The target is RusA from Pseudomonas sp. RIT 411, an endonuclease that cuts DNA crossover junctions. The site spans a helical face, a neighboring strand and nearby loops.

Target sequence: MTEILLPWPPSNNTYYRRVGAKTLISEKGRQYTRVVTQLCVVAKLARRDGRLQVVITACPPDRRQRDLDNMLKGLLDALTHGGAWIDDSQIDDLRIVRGPVTAGGTVSIQIEEISA

The binder is an antibody Fv with a heavy chain (HC) and a light chain (LC), each numbered sequentially. Residues without a chain label are the target's. Every structure and outcome here is a computed prediction, not an assay result.

Starting design: VH: EVQLQESGPGLVKPSQSLSLTCTVTGYSITSDYSWNWLRQLPGNKLEWMGYINDDGDTYYNPSLKRRISITRDTSKNQFFLQLNSVTTEDTATYYCARMGEGPFEFFDYWGQGTSVTVSS VL: DIQMTQTTSSLSASLGDRVTISCRASQDIRIRLNWYQQKPDGTVKLLIYYAVVLESGVPSRFSGSGSGTDYSLTISNLDQDDIATYFCQQVYSRTLTFGGGTKLEIK

Modelled complex:
Amino acid sequence: MTEILLPWPPSNNTYYRRVGAKTLISEKGRQYTRVVTQLCVVAKLARRDGRLQVVITACPPDRRQRDLDNMLKGLLDALTHGGAWIDDSQIDDLRIVRGPVTAGGTVSIQIEEISA
Amino acid sequence: EVQLQESGPGLVKPSQSLSLTCTVTGYSITSDYSWNWLRQLPGNKLEWMGYINDDGDTYYNPSLKRRISITRDTSKNQFFLQLNSVTTEDTATYYCARMGEGPFEFFDYWGQGTSVTVSS
Amino acid sequence: DIQMTQTTSSLSASLGDRVTISCRASQDIRIRLNWYQQKPDGTVKLLIYYAVVLESGVPSRFSGSGSGTDYSLTISNLDQDDIATYFCQQVYSRTLTFGGGTKLEIK
């Protein structure tokens, strides 16, 4: 089991921007992706090619109401670019749970290979 | 291109108030970020003093809370430091800087600093 | 308050050297640590955030490392432009605090 601690991601509305008919990664989205990528490198993640269980614990920065899924697309995209896995289609078991309020916000990602 | 610039008097007498202005160009202080004051005391001691954020909310270093006030003029895109009842221990170089939220909690743009001496 | 300690206050090295500047926090700050460069004229620039992430435009000869309470800034292939004072800063607490700085001189 591998655990990675990441900063609180930008919301999906902040992570992406619309340019005409296209949806593109914003500057804040690109910066977050760079952060995640470097944290994955430092954690020395071994890129796995098997099936994965991924548990995301989202510890919000305050008590404001937040939908858990509003950050998920950007977070998973950043982890894929960062090399946490080859492709997120490897994830057979994905859980996201709300954790305790933590100053500045944080996200814990636990990755485990699923036995055949 | 975001730029921050401090201005104000370089000399203040003890027991008076220190007032500084940070002028921001290239970004609106109401759009995002916290807008911070810092100072560098003798011996390279950097101290975060407090901020006013894009919504106008303030938060101050507890060590200064009774003496500090940070305000803004959004029409001029400026924010201000007032430090009351100064002593010679408030002699420092004062900086303004901005900090982001969430993944962007760092001071990415700083002013060039302004020297303030508190002396009789 | 979280105390940030840089035990080396000044450091001399030669062009082309590799140097490491240490920073210790009084408690676990969970990689919520930034590094800043202050040039002799007083201008300040962000180098590294989240202990390891290089800010845009910062040369790759700068790198950060560490976790928990112990963090380091490494500068490889020292250049004349690296004459500066280097500060670590925690963002784990709402009350932000800085290390005492490490002044780097080139012989």
């Amino acid at each position: 089991m591998t655990e990675i601690l990441l900063p609180w991601p930008p919301s999906n509305n902040t992570y992406y921007r619309r340019v005409g008919a296209k949806t593109l990664i914003s500057e804040k989205g690109r910066q977050y992706t760079r952060v995640v990528t470097q944290l994955c490198v430092v954690a020395k993640l071994a890129r796995r090619d098997g099936r994965l269980q991924v548990v995301i614990t989202a510890c919000p920065p305050d008590r404001r109401q937040r939908d858990l899924d509003n950050m998920l697309k950007g977070l998973l995209d950043a982890l894929t670019h960062g090399g946490a896995w080859i492709d997120d289609s490897q994830i057979d078991d994905l859980r996201i749970v709300r954790g305790p309020v933590t100053a500045g916000g944080t996200v814990s990602i636990q990755i485990e290979e699923i036995s055949a | 291109e975001v730029q921050l610039q401090e201005s104000g008097p370089g000399l203040v007498k003890p027991s008076q108030s220190l007032s500084l202005t940070c002028t921001v160009t290239g970004y609106s202080i109401t759009s995002d970020y916290s807008w911070n004051w810092l100072r560098q005391l003798p011996g390279n001691k950097l101290e975060w003093m407090g901020y006013i954020n894009d919504d106008g909310d303030t938060y101050y270093n507890p060590s200064l809370k009774r003496r500090i006030s940070i305000t803004r003029d959004t029409s001029k895109n400026q924010f201000f430091l007032q430090l009351n009842s100064v002593t010679t221990e408030d002699t420092a170089t004062y900086y303004c800087a901005r900090m982001g939220e969430g993944p962007f909690e760092f001071f990415d743009y700083w002013g060039q600093g302004t020297s303030v001496t508190v002396s009789s | 308050d979280i105390q940030m300690t840089q035990t080396t206050s000044s450091l001399s090295a030669s062009l082309g050297d590799r140097v490491t500047i240490s920073c210790r926090a009084s408690q676990d700050i969970r990689i919520r640590l930034n590094w800043y460069q202050q040039k002799p004229d007083g201008t300040v620039k962000l180098l590294i955030y989240y202990a390891v992430v290089l800010e845009s435009g910062v040369p790759s000869r700068f790198s950060g490392s560490g976790s928990g309470t112990d963090y380091s800034l490494t500068i490889s292939n020292l250049d004349q432009d690296d004459i500066a004072t280097y500060f670590c800063q925690q963002v784990y607490s709402r009350t932000l605090t800085f290390g005492g700085g490490t002044k780097l001189e080139i012989k």

If we introduce HC F104W + LC Y50R, should we expect the binder to improve? No, expect a decline from the starting design. HC F104, in CDR-H3, lies against P10, K28 and Q31, while LC Y50, in CDR-L2, rests on P7. With the swaps, the binder has no reliable modelled pose. Tryptophan may be too bulky, or arginine a poor replacement for a ring against proline.

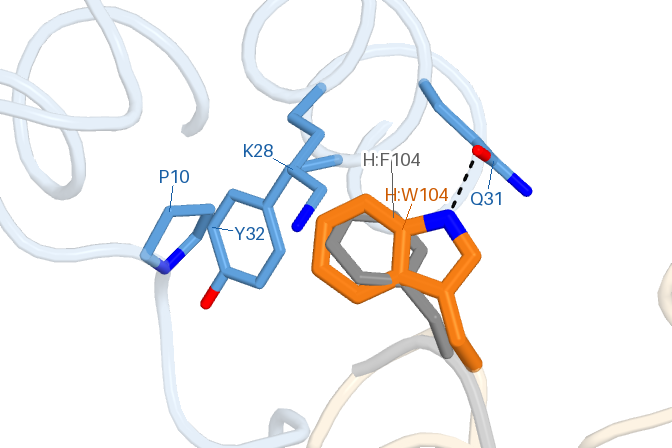
HC F104W near target P10, K28, Q31 and Y32, with the old side chain gray, the new one orange and target residues blue. Only one of the repeated predictions is pictured each time, with dashes for its possible hydrogen bonds; the text goes by what most predictions agree on, which may be fewer bonds.

Is HC D32E + HC G102Y + HC F104Y + LC R32L neutral for binding? No, it is predicted to be detrimental. HC D32 forms a salt bridge with K28, and HC G102 skims W8 and G104. LC R32 lies on G104 and hydrogen-bonds to the G105 backbone, which a leucine side chain cannot do. The swaps also lengthen the acid and add bulk to CDR-H3. No dependable pose emerges to show which matters.

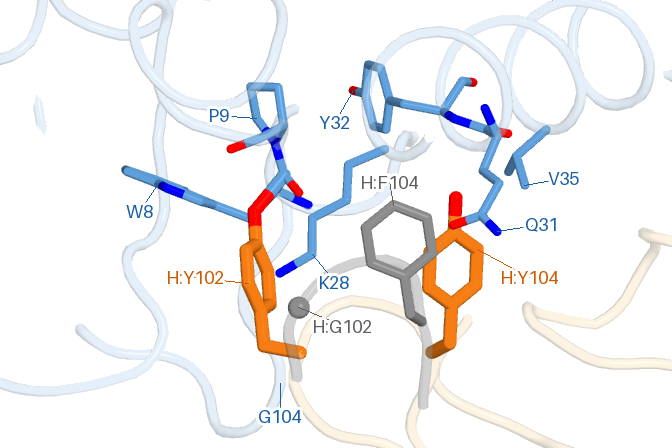
HC G102Y and HC F104Y among target W8, P9, K28, Q31, Y32, V35 and G104.

Does HC E105N + LC V52D + LC L54Q + LC S56D impair binding? Yes, the prediction is weaker binding, with an uncertain pose. HC E105 and LC L54 only brush G104 and Q38 respectively, and LC S56 makes no lasting contact. LC V52 packs against V42, so a charge on that nonpolar patch is a plausible culprit, though it is not tested alone.

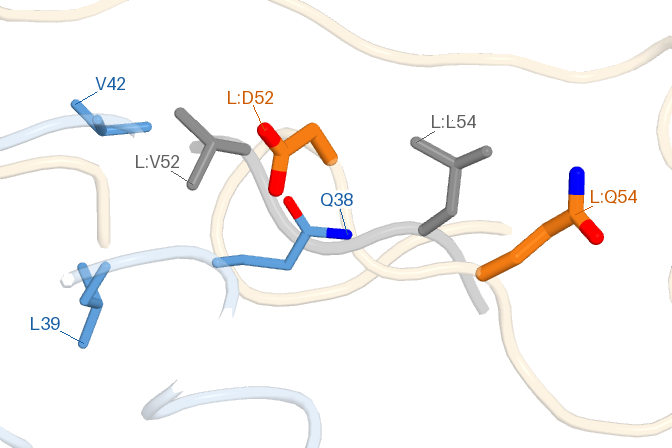
LC V52D and LC L54Q beside target Q38, L39 and V42.

How should LC V53T compare with the best design so far, still the starting one? Binding is likely impaired. This CDR-L2 valine sits against V35 and Q38. Threonine keeps the branched shape but trades a methyl for a hydroxyl, which may weaken packing in this arrangement. The new design cannot be placed reliably.

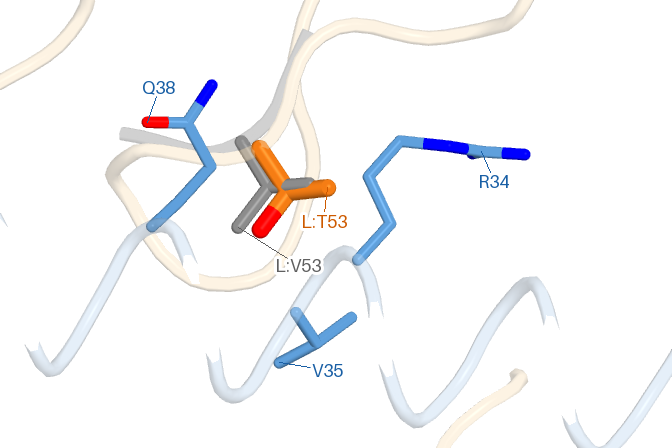
LC V53T beside target R34, V35 and Q38.

What happens when the binder carries LC R32N + LC V53I? Predicted binding deteriorates, and the pose becomes uncertain. Asparagine shortens the side chain that reaches G104 and G105, while isoleucine adds bulk against V35 and Q38. Either could be responsible.

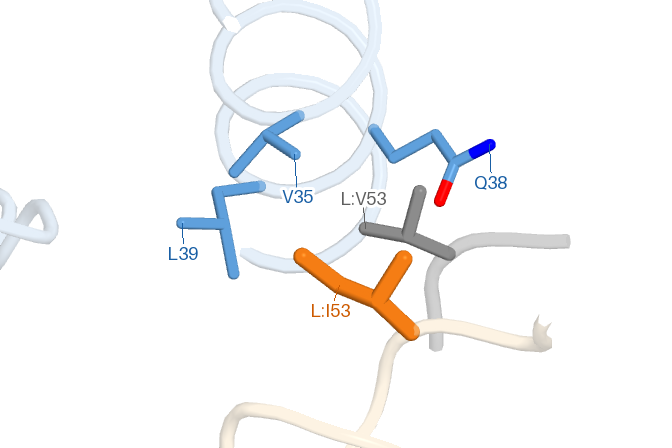
LC V53I beside target V35, Q38 and L39.

If we introduce LC R32N alone, should we expect an improvement? No, expect a decline, again without a settled pose. Asparagine can donate hydrogen bonds, but it probably lacks arginine's reach to lie along G104 and meet the G105 backbone. Glycines leave their backbone accessible, which suits a long donor.

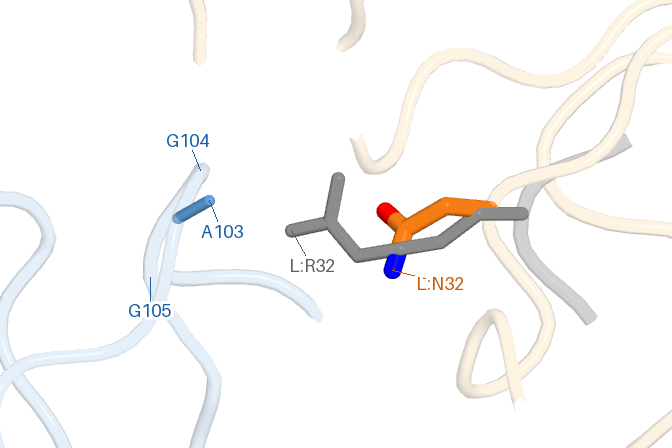
LC R32N beside target A103, G104 and G105.

Is HC Y33R + HC F104V + HC F106Y + LC R32Q a neutral change? No, it is computed to be detrimental, and no clear pose remains. HC Y33 and HC F106 only graze K28 and Q31 respectively. The swaps put a positive charge near K28, remove the ring from P10 and shorten the donor facing G105. Each could contribute.

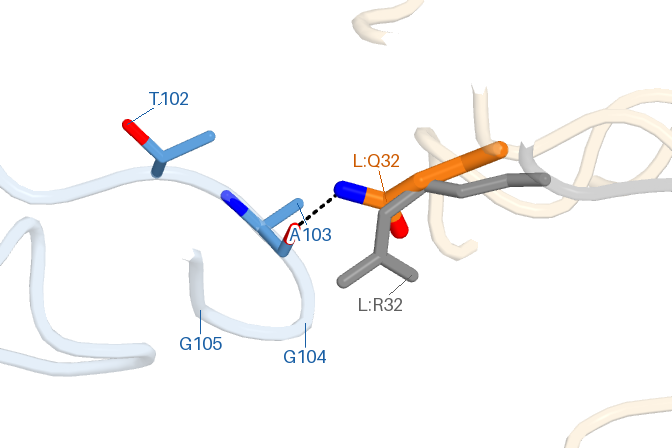
LC R32Q beside target T102, A103, G104 and G105.

Does LC I31A + LC Y50R impair binding? Yes, binding is expected to suffer, and the placement is unreliable. Alanine trims a CDR-L1 side chain that lightly touches L5 and L39, and arginine again replaces the ring on P7. Both reduce nonpolar surface facing a nonpolar patch, a possible reason for the loss.

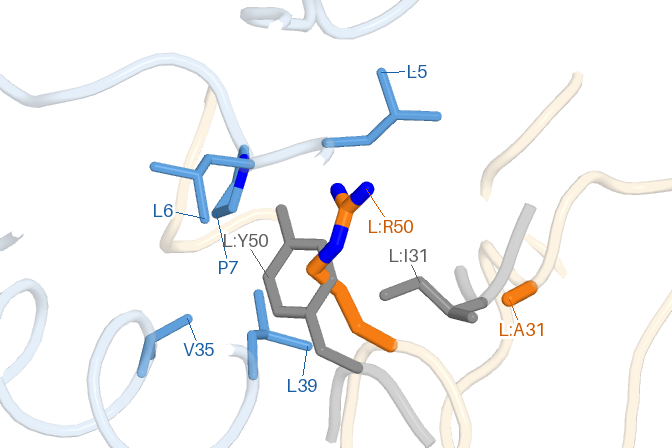
LC Y50R and LC I31A near target L5, L6, P7, V35 and L39.

What outcome should we expect from HC P103R + HC F106E + LC R30L + LC Y92I? Binding is likely much improved, making this the best design so far, and all four swaps carry forward. The pose shifts. HC P103 lay against P7, P10 and Y32, whereas the arginine forms a salt bridge with E27, packs along K28 and Q31, and hydrogen-bonds to Q31. HC E106 also hydrogen-bonds to Q31, which the phenylalanine only grazed. LC L30 rests on T102 where the arginine lay on L5, and LC I92 turns a glancing contact with A103 into packing.

Elsewhere, HC F104 leaves K28 and gains P7 and V35, HC Y33 hydrogen-bonds to E27, and HC D32 loses its salt bridge. Polar partners for the helix and aliphatic ones for the loop plausibly explain the gain, but no single swap can take the credit.

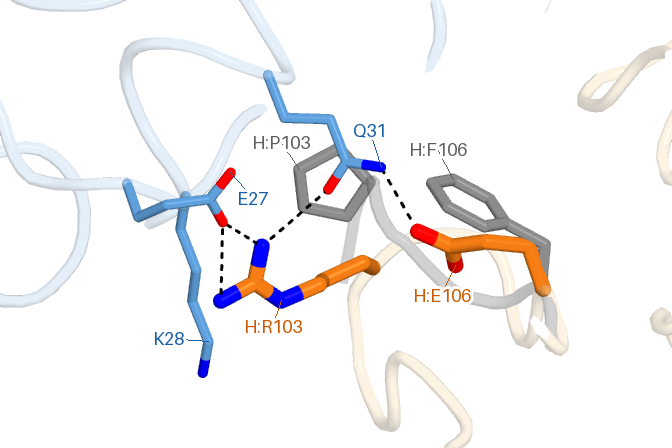
HC P103R and HC F106E near target E27, K28 and Q31, with the earlier binder overlaid on this design's pose.

What happens when this binder carries LC I31L + LC V53T? Predicted binding improves, and both swaps join the best design so far. LC L31 lightly touches L5 and L39, where isoleucine had no lasting contact. LC T53 packs against R34 and V35, in place of valine's V35 and Q38. LC Y49 gains packing on Q31 and LC Y50 on V35, although the hydrogen bonds from HC Y33 to E27 and from the LC L54 backbone to Q38 disappear, and HC R103 comes close to the like-charged K28.

LC V53T alone hurt the starting design. The shifted pose may suit threonine better, or the leucine may supply the gain.

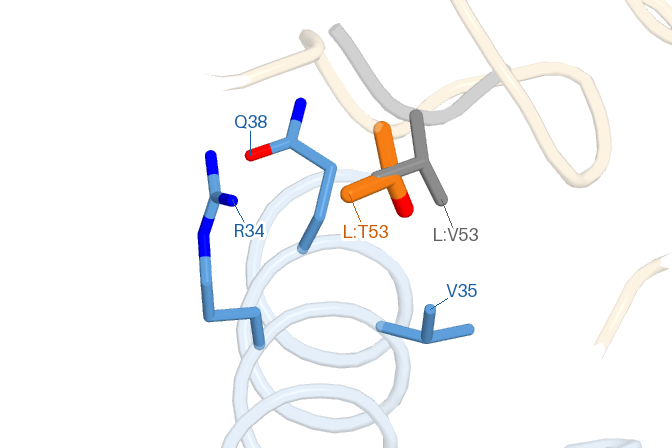
LC V53T next to target R34, V35 and Q38.

If we introduce HC R103H + LC L31I, should we expect an improvement? No, expect a steep decline, with no trustworthy pose. Histidine is shorter than arginine and mostly uncharged, so it would probably lose the E27 salt bridge and perhaps the Q31 hydrogen bond. The simultaneous return to LC I31, which may give up light contact with L5 and L39, prevents a clean attribution.

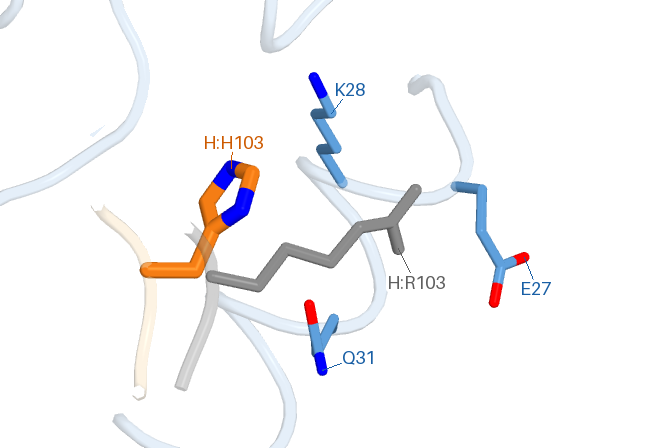
HC R103H near target E27, K28 and Q31.

Is HC D32Q + LC V52T neutral? No, it is predicted to be strongly detrimental, leaving the pose unresolved. HC D32 now only brushes K28, but glutamine removes a complementary charge. LC V52 nestles against Q38, L39 and V42, where a hydroxyl may be costly to bury.

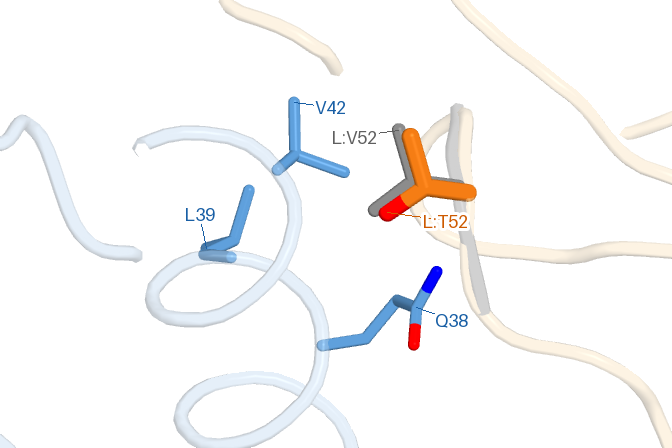
LC V52T near target Q38, L39 and V42, with the variant overlaid on the earlier design's pose.

Does HC Y33F + HC F104M + LC R32D + LC Y50D impair binding? Yes, the predicted loss is large, with no convincing pose. HC Y33 merely skims E27, but the other positions pack closely: HC F104 on P7, Q31, Y32 and V35, LC Y50 on P7, V35 and L39, and LC R32 on G104. Losing both packing rings and placing acids against largely nonpolar surface probably undermines the interface.

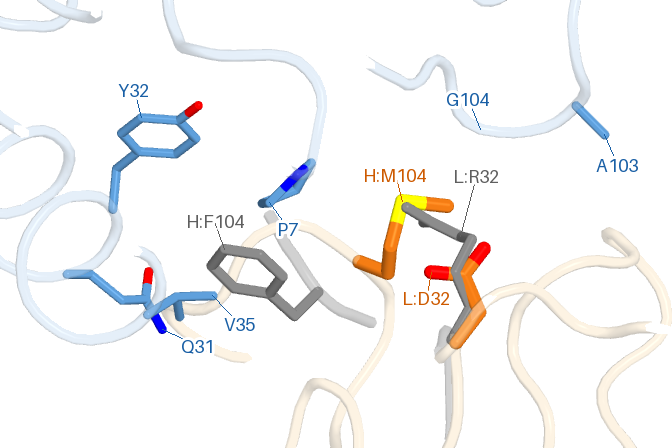
HC F104M and LC R32D near target P7, Q31, Y32, V35, A103 and G104, with the variant overlaid on the earlier design's pose.

How should HC F104W + LC S56N compare with the best design so far? Binding is likely much weaker, and the pose is uncertain. LC S56 has no lasting target contact, so suspicion falls on tryptophan, which may not fit among P7, Q31, Y32 and V35. That remains an inference, since HC F104 is never swapped alone.

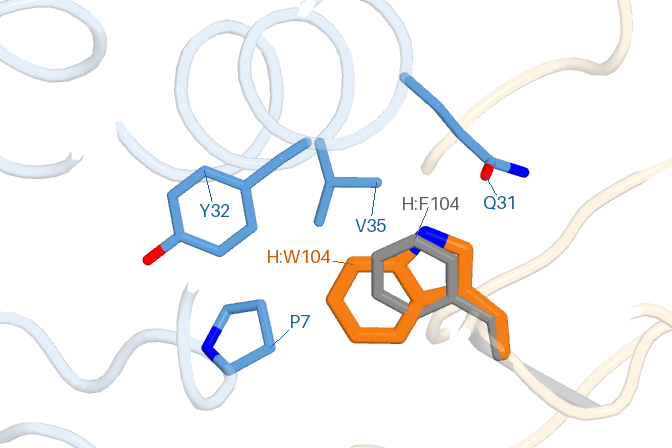
HC F104W near target P7, Q31, Y32 and V35, with the variant overlaid on the earlier design's pose.

What happens when the binder carries HC F107M? Predicted binding improves, and the swap is kept. Neither side chain at this CDR-H3 position touches the target consistently, so contacts do not explain the gain. An indirect effect on the loop is possible.

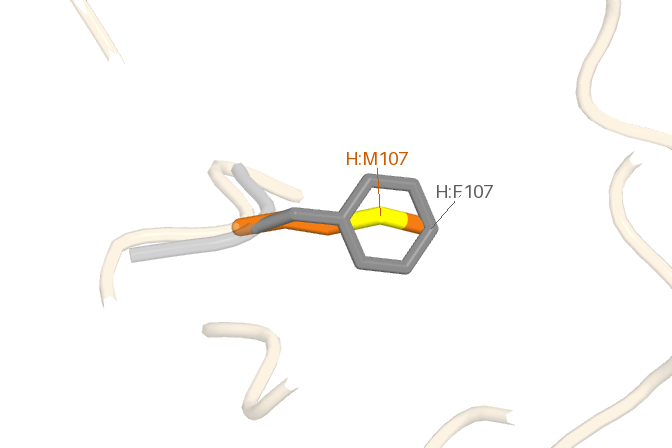
HC F107M, with no target residue close enough to be drawn.

This last design is the best overall, with a confidently modelled interface and far better predicted binding than the start. It carries HC P103R + HC F106E + HC F107M + LC R30L + LC I31L + LC V53T + LC Y92I.

Final design: VH: EVQLQESGPGLVKPSQSLSLTCTVTGYSITSDYSWNWLRQLPGNKLEWMGYINDDGDTYYNPSLKRRISITRDTSKNQFFLQLNSVTTEDTATYYCARMGEGRFEEMDYWGQGTSVTVSS VL: DIQMTQTTSSLSASLGDRVTISCRASQDILLRLNWYQQKPDGTVKLLIYYAVTLESGVPSRFSGSGSGTDYSLTISNLDQDDIATYFCQQVISRTLTFGGGTKLEIK

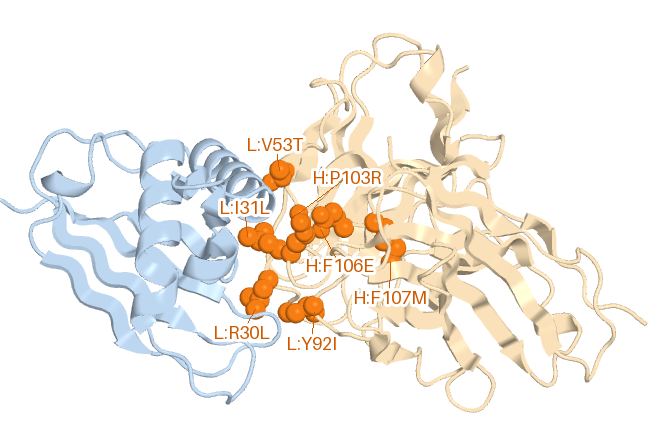
The final complex, with the target pale blue, the binder pale orange and side chains that differ from the start as orange spheres.

For this target, the predictions favor polar partners at one end of the helix: HC R103 for E27 and Q31, HC E106 for Q31, and HC D32, which again forms a salt bridge with K28 in the final model. The nonpolar surface around P7, V35, L39 and V42 suits aromatic rings at HC F104, LC Y49 and LC Y50, with compact LC V52 beside them. LC T53 covers V35, though threonine's value appears to depend on context. The target loop suits aliphatic LC I92 against A103 and long LC R32, which finally packs on G104 and hydrogen-bonds to its backbone.

The predictions argue against shortening LC R32 and, less directly because those swaps come in groups, against replacing HC R103, resizing HC F104, charging LC Y50 or making LC V52 polar.